The target is a YlxR domain-containing protein from Nocardiaceae.

Target sequence: MTGRPVRTCVGCRERVPAADLLRIVVREAGSHEFALVPDVRHSMSGRGAWLHYSRECLHNAERRRVFGRAFRISGNVDSSAVTDVLVEHEQLQDEDTTRATPVDKNRQQH

Starting minibinder: DEEDDEEERIVKEFVRNIRESIKGSEELRRKLVEEFKKGGRFAGYKPPLREQLREYAKKNGIKFNARVYAFVRASLLLLAIELLQ

Co-folded model of the target and the binder:
Amino acid sequence: MTGRPVRTCVGCRERVPAADLLRIVVREAGSHEFALVPDVRHSMSGRGAWLHYSRECLHNAERRRVFGRAFRISGNVDSSAVTDVLVEHEQLQDEDTTRATPVDKNRQQH
Amino acid sequence: DEEDDEEERIVKEFVRNIRESIKGSEELRRKLVEEFKKGGRFAGYKPPLREQLREYAKKNGIKFNARVYAFVRASLLLLAIELLQ
């Protein structure tokens, strides 16, 4: 069986196809300062963590300090780039829903 | 796969163009670094990139989605880290 790789989301611990998840790596941005970097092409070196495109999953991972353990780092972890991607994902889903639901079928238009 | 390869080529070209533009301009390099500093360790920094990328995607026949945005956003973060060195 040709397998799609399956990974565990670090936020909710659900196993899903990797294609449905965002891979995250870490880079040092200063003394004891680290930045989470989205890696959609799986091309960046180092340990990866996998996360649903969901701010809830990011929040759960941050609250439980999963990234420090997953990446074996101690210091400040800046997740703003990941947050920006998740915000854009949510905004694009809202736009797709609006466009995919024809206004003509929306009874509120009358 | 071939659709993924074409999307990847197009998005990499966009990134290359914007990186060259930023690196070739002391003003833009300074602005990128200042936006990171204002966002407190990369928090809150959002260049007005979304509209530029959306138009580029449209011109080149690729779908603007979170994956495309994520690649570009990551590329700018890495550039900012490089410039802070």

Every structure and effect on binding described here comes from computational prediction, not laboratory measurement.

The first trial makes four binder substitutions: F42W, K46P, A70F and L77E. Phe42 touches target Ala29 and Ala35, Lys46 target Asp84, Ala70 target Val85, and Leu77 target Ala35 and Val37. Incorporating them is predicted to reduce affinity sharply, and no reliable pose emerges. Proline in a helix, added bulk and a charge against nonpolar residues are all plausible causes.

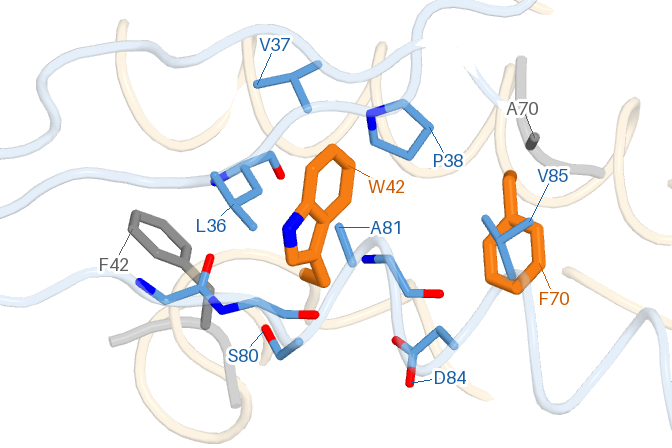
A70F and F42W on the earlier pose near target Pro38, Asp78 and Val85, with old side chains gray, new ones orange and target residues blue. Only one of the repeated predictions is pictured each time, with dashes for its possible hydrogen bonds; only those that persist from model to model count as bonds in the text.

Trial 2 combines R50E, Y69H, L77D and L78E. Arg50 forms salt bridges with target Glu88 and Glu95, Tyr69 lies along target Asp84, Val85 and Glu88, and the leucines cover target Ala35, Val37 and Met44. Bottom line: far poorer predicted binding. The placement becomes uncertain, probably because the new acids face either other acids or a hydrophobic patch.

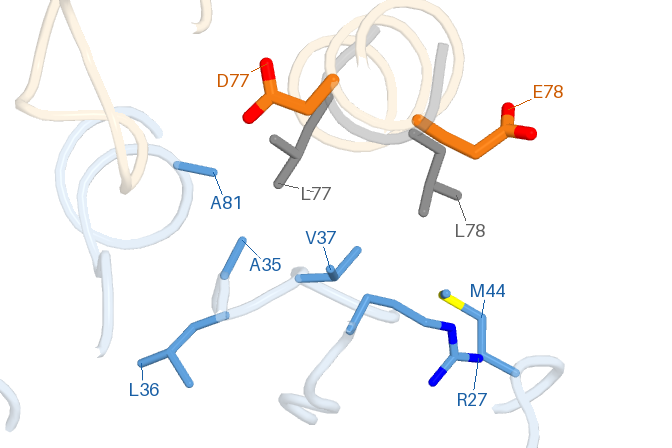
L77D and L78E on the earlier pose, near target Ala35, Val37 and Met44.

Trial 3 tests L77A alone, shortening the leucine that rests on target Ala35 and Val37. Should it be adopted, the target is expected to be held much more weakly. Alanine loses that packing and only grazes target Ala81, suggesting that this patch needs a sizeable hydrophobic partner.

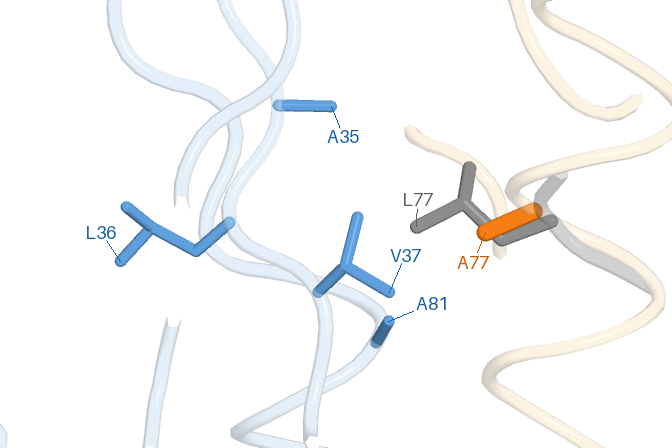
L77A beside target Ala35, Val37 and Ala81.

In trial 4, R73I replaces an arginine that touches target Ala81 and pairs with target Asp84. For this variant, the predicted strength of binding grows, and it becomes the baseline. Isoleucine keeps the Ala81 contact, while binder Tyr69 gains a hydrogen bond to target Asp84 and binder Phe64 reaches target Glu88. Nonpolar packing and the new bond apparently outweigh the lost salt bridge.

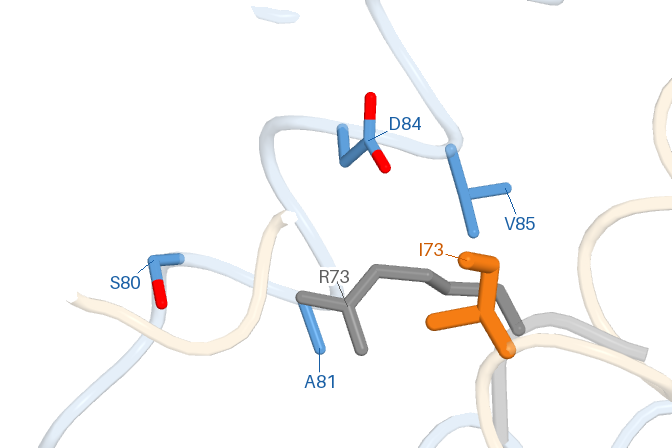
R73I near target Ala81, Asp84 and Val85.

Trial 5 pairs R50H with F71Y. Arg50 bridges to target Glu88 and Glu95, and Phe71 lies against target Val40 and Arg41. Incorporating both is predicted to reduce affinity greatly. Tyr71 keeps the old contacts, whereas His50 touches Glu88 without either salt bridge, making the shorter, mostly neutral histidine the likelier cause.

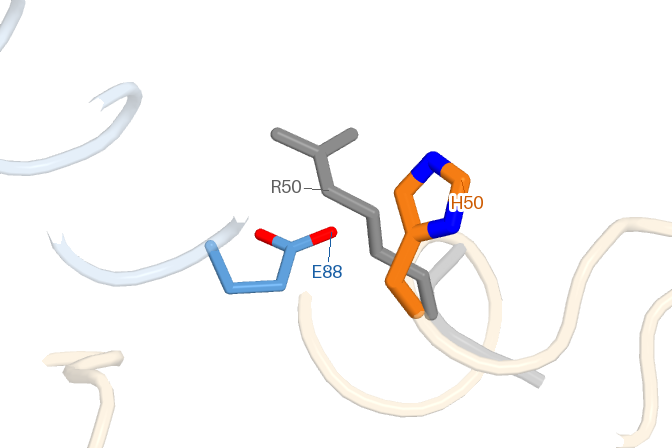
R50H beside target Glu88, with the old binder laid onto the new pose.

Trial 6 makes Y69E, where the tyrosine hydrogen-bonds to target Asp84 and touches target Glu88. Bottom line on Y69E: much poorer modelled binding. No dependable pose is found, and repulsion from the two target acids is a likely reason.

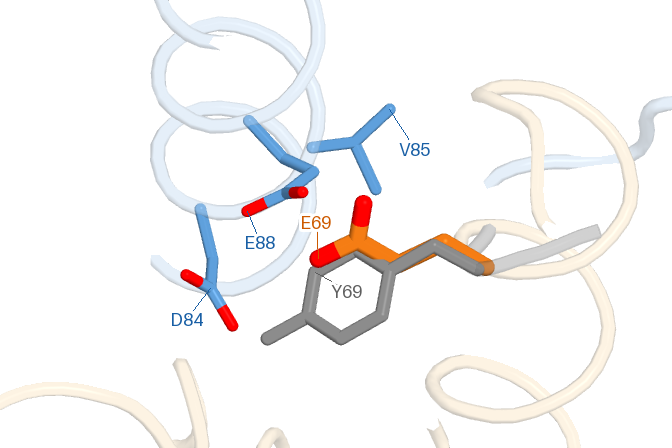
Y69E on the earlier pose, near target Asp84 and Glu88.

Trial 7 introduces K12D and K46R at lysines that make no steady target contact in the baseline. Should they be adopted, the target is predicted to be held more tightly, so both are carried forward. Asp12 forms a salt bridge with target Arg41, while Arg46 finds no stable partner. The charge reversal is the more obvious explanation, although neither substitution is tested alone.

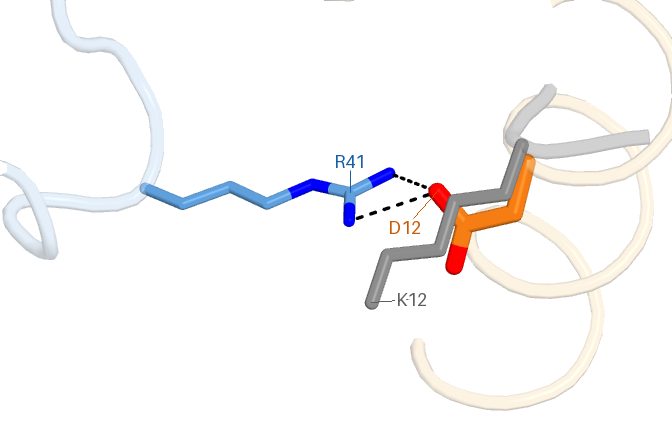
K12D beside target Arg41.

Trial 8 brings together F36K, R50E, F64Y and I81S. Phe36 and Ile81 touch target Ala29, Arg50 pairs with target Glu88 and Glu95, and Phe64 meets target Glu88 and Leu92. For this variant, the computed strength of binding shrinks drastically. With no trustworthy pose, the causes are unclear, but Glu50 would face like charges and target Ala29 would lose its hydrophobic cover.

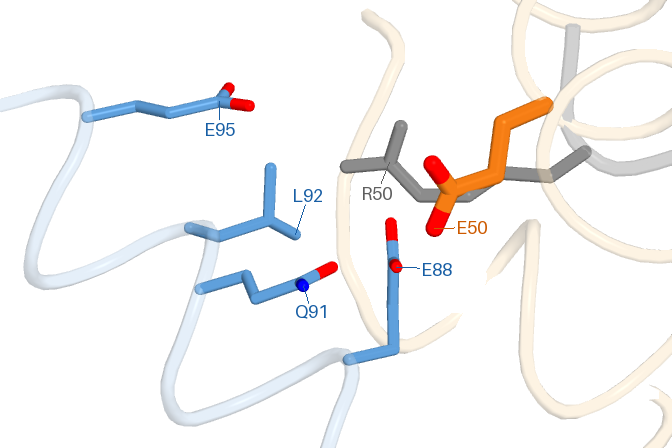
R50E near target Glu88 and Glu95.

Trial 9 combines E8D, A66I, A70G and F71Y. Glu8 pairs with target Arg41, Ala66 touches target His89, Ala70 target Val85, and Phe71 target Val40 and Arg41. Incorporating these is predicted to boost affinity, and the variant becomes the baseline. Ile66 spreads across target Tyr53, Val85, Glu88, His89 and Leu92, and Asp8 adds a hydrogen bond involving backbone to its salt bridge with Arg41. Gly70 makes only glancing contact, Tyr71 stays on Arg41, and binder Arg46 now pairs with target Asp84.

Filling the space around position 66 plausibly helps, but the credit belongs to the set. The presence of F71Y here also strengthens the suspicion against R50H in trial 5.

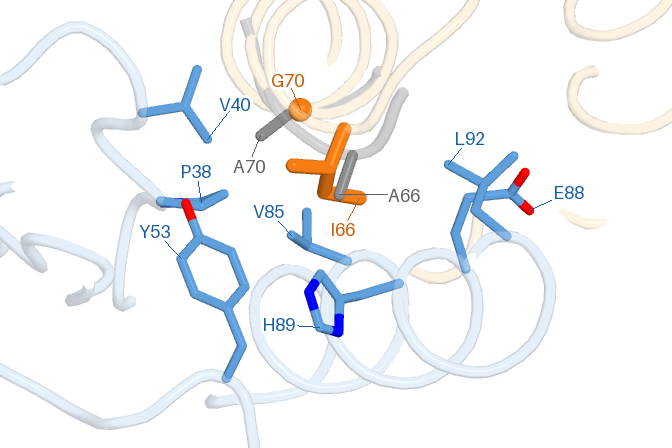
A66I and A70G among target Pro38, Tyr53, Val85, His89 and Leu92.

Trial 10 makes V11T and I62L. Val11 brushes target Arg41, and Ile62, in a loop, has no lasting target contact. Bottom line: far poorer predicted binding. No reliable pose remains, which the old contacts do not explain; a disturbance of the binder's own fold is possible.

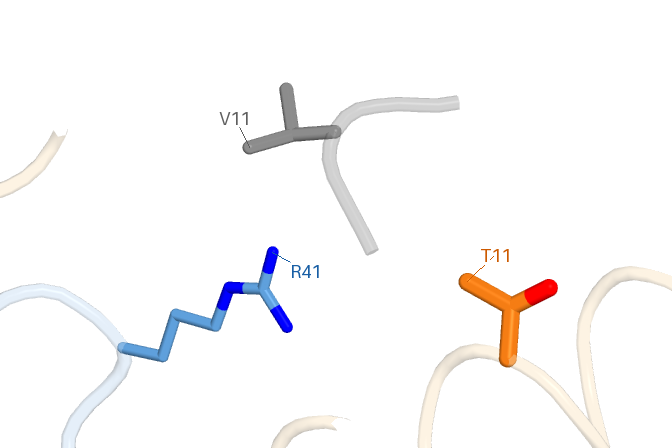
V11T on the earlier pose, near target Arg41.

Trial 11 joins D12Y to L78A. Asp12 pairs with target Arg41, and Leu78 sits against target Val37 and Met44. Should both be adopted, the target is expected to be held far more weakly. Tyr12 touches and hydrogen-bonds to Arg41 but cannot form a salt bridge, Ala78 loses steady contact, and binder Asp8 loses its hydrogen bond. Both charge pairing and hydrophobic cover suffer, and either could be responsible.

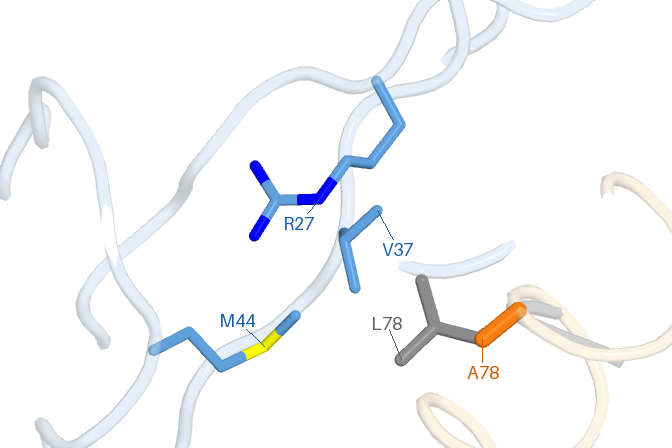
L78A near target Val37 and Met44.

Trial 12 tests E7L and F64L. Glu7 has no steady target partner, while Phe64 rests on target Leu92. For this variant, the predicted strength of binding shrinks. Leu7 likewise finds no partner and Leu64 scarcely reaches Leu92; binder Asp8 loses its hydrogen bond and binder Arg50 its packing against target Glu88. The larger ring probably spans the gap better.

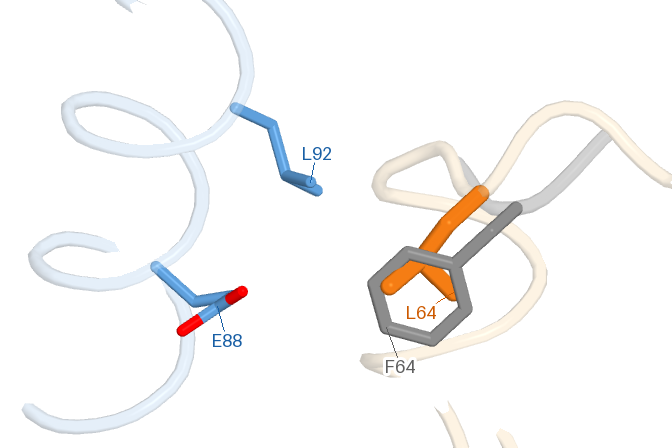
F64L near target Glu88 and Leu92.

Trial 13 returns to V11T alone, at the valine that skims target Arg41. Incorporating it is predicted to leave affinity about the same, and the baseline stays. The similarly shaped threonine makes the same light contact. This points to I62L, alone or in combination, as the problem in trial 10.

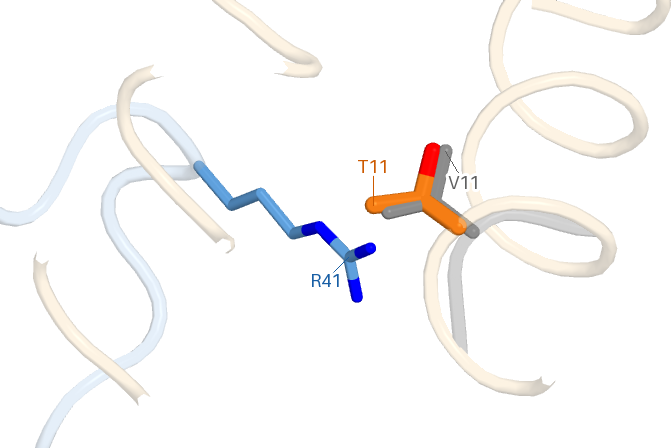
V11T beside target Arg41.

Trial 14 combines Y69Q and A74S. Tyr69 contacts target Asp84 and Glu88, and Ala74 touches target Pro38. Bottom line: predicted binding is essentially unaffected, so neither is kept. Gln69 retains only the Glu88 contact and binder Ile66 slips off target Leu92, but Ser74 adds a hydrogen bond to the backbone of Pro38. Gains and losses may cancel.

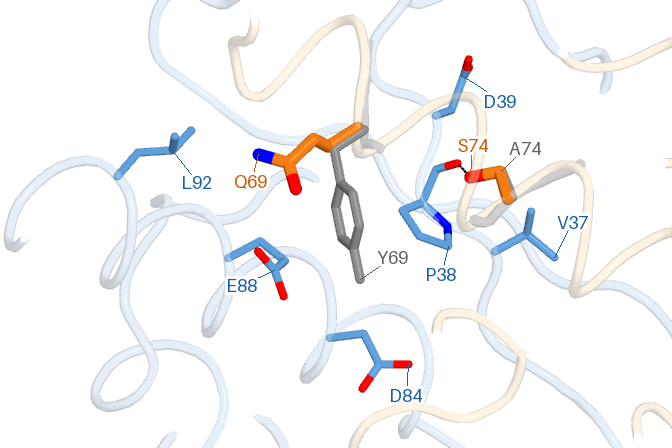
Y69Q and A74S near target Pro38, Asp84 and Glu88.

Trial 15 makes R67D and L77I. Arg67 lies against target Arg41 despite their like charges, and Leu77 covers target Ala35 and Val37. Should these be adopted, the target is predicted to be held much more weakly. Asp67 forms no salt bridge and merely grazes target Val40, while Ile77 trades Ala35 for target Ala81. Binder Asp8 also loses its packing and hydrogen bond with Arg41. Lost packing at either position may matter more than the relief of repulsion.

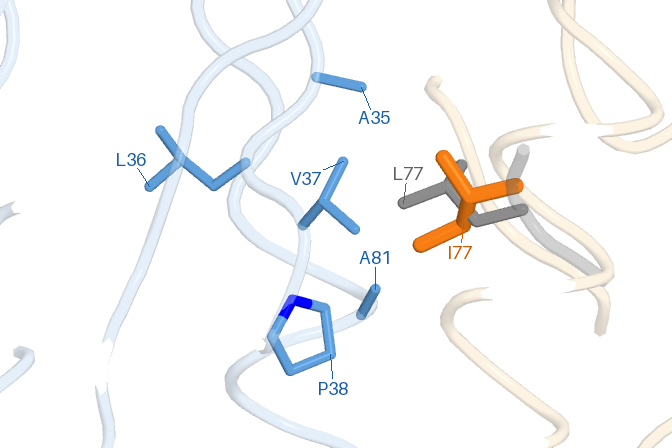
L77I among target Ala35, Val37 and Ala81.

Trial 16 tries S21R, at a serine with no steady target contact. For this variant, the modelled strength of binding persists, and the baseline is unchanged. The arginine also finds no partner, presumably lying too far from the target to matter.

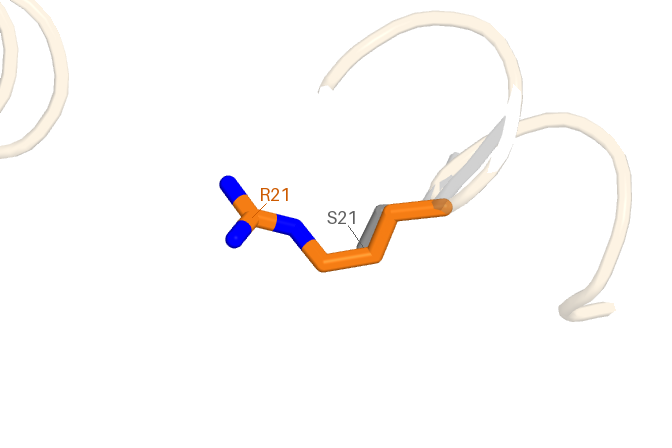
S21R, with no target residue close enough to draw.

Trial 17 makes Y69N, replacing the tyrosine that lies along target Asp84 and Glu88. Incorporating it is predicted to reduce affinity severely, and no convincing pose is found. Glutamine was tolerated here alongside A74S, so asparagine's shorter reach or poorer helix propensity may be responsible.

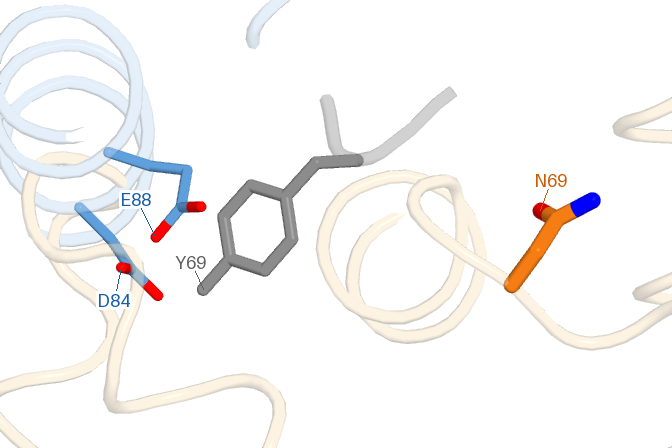
Y69N on the earlier pose, near target Asp84 and Glu88.

The best design is the baseline from trial 9, carrying E8D, K12D, K46R, A66I, A70G, F71Y and R73I. It has a confidently modelled interface and is predicted to bind far better than the starting design.

Final sequence: DEEDDEEDRIVDEFVRNIRESIKGSEELRRKLVEEFKKGGRFAGYRPPLREQLREYAKKNGIKFNIRVYGYVIASLLLLAIELLQ

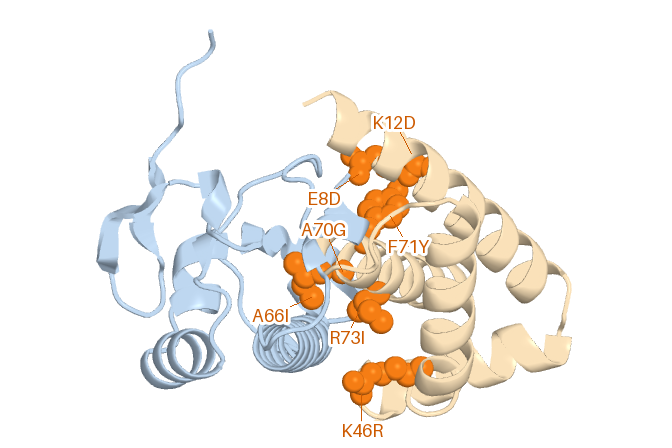
The final complex, with the target pale blue, the binder pale orange and substituted side chains as orange spheres.

The predictions favor a hydrophobic center flanked by matched charges. Target Ala35, Val37 and Met44 want leucines at binder positions 77 and 78, while binder Phe36 and Ile81 cover target Ala29. Along the target helix bearing Val85, His89 and Leu92, the favored binder residues are isoleucines at 66 and 73 and phenylalanine at 64.

That helix's acids, Asp84, Glu88 and Glu95, suit binder arginines at 46, 50 and 54, and a long, neutral hydrogen-bonding residue such as tyrosine at 69. Target Arg41 suits aspartates at binder positions 8 and 12.

The predictions argue against shrinking or charging the central leucines, placing acids at 50 or 69, giving up Arg50, and using asparagine at 69. Even conservative substitutions deserve caution, as variants containing I62L or L77I show.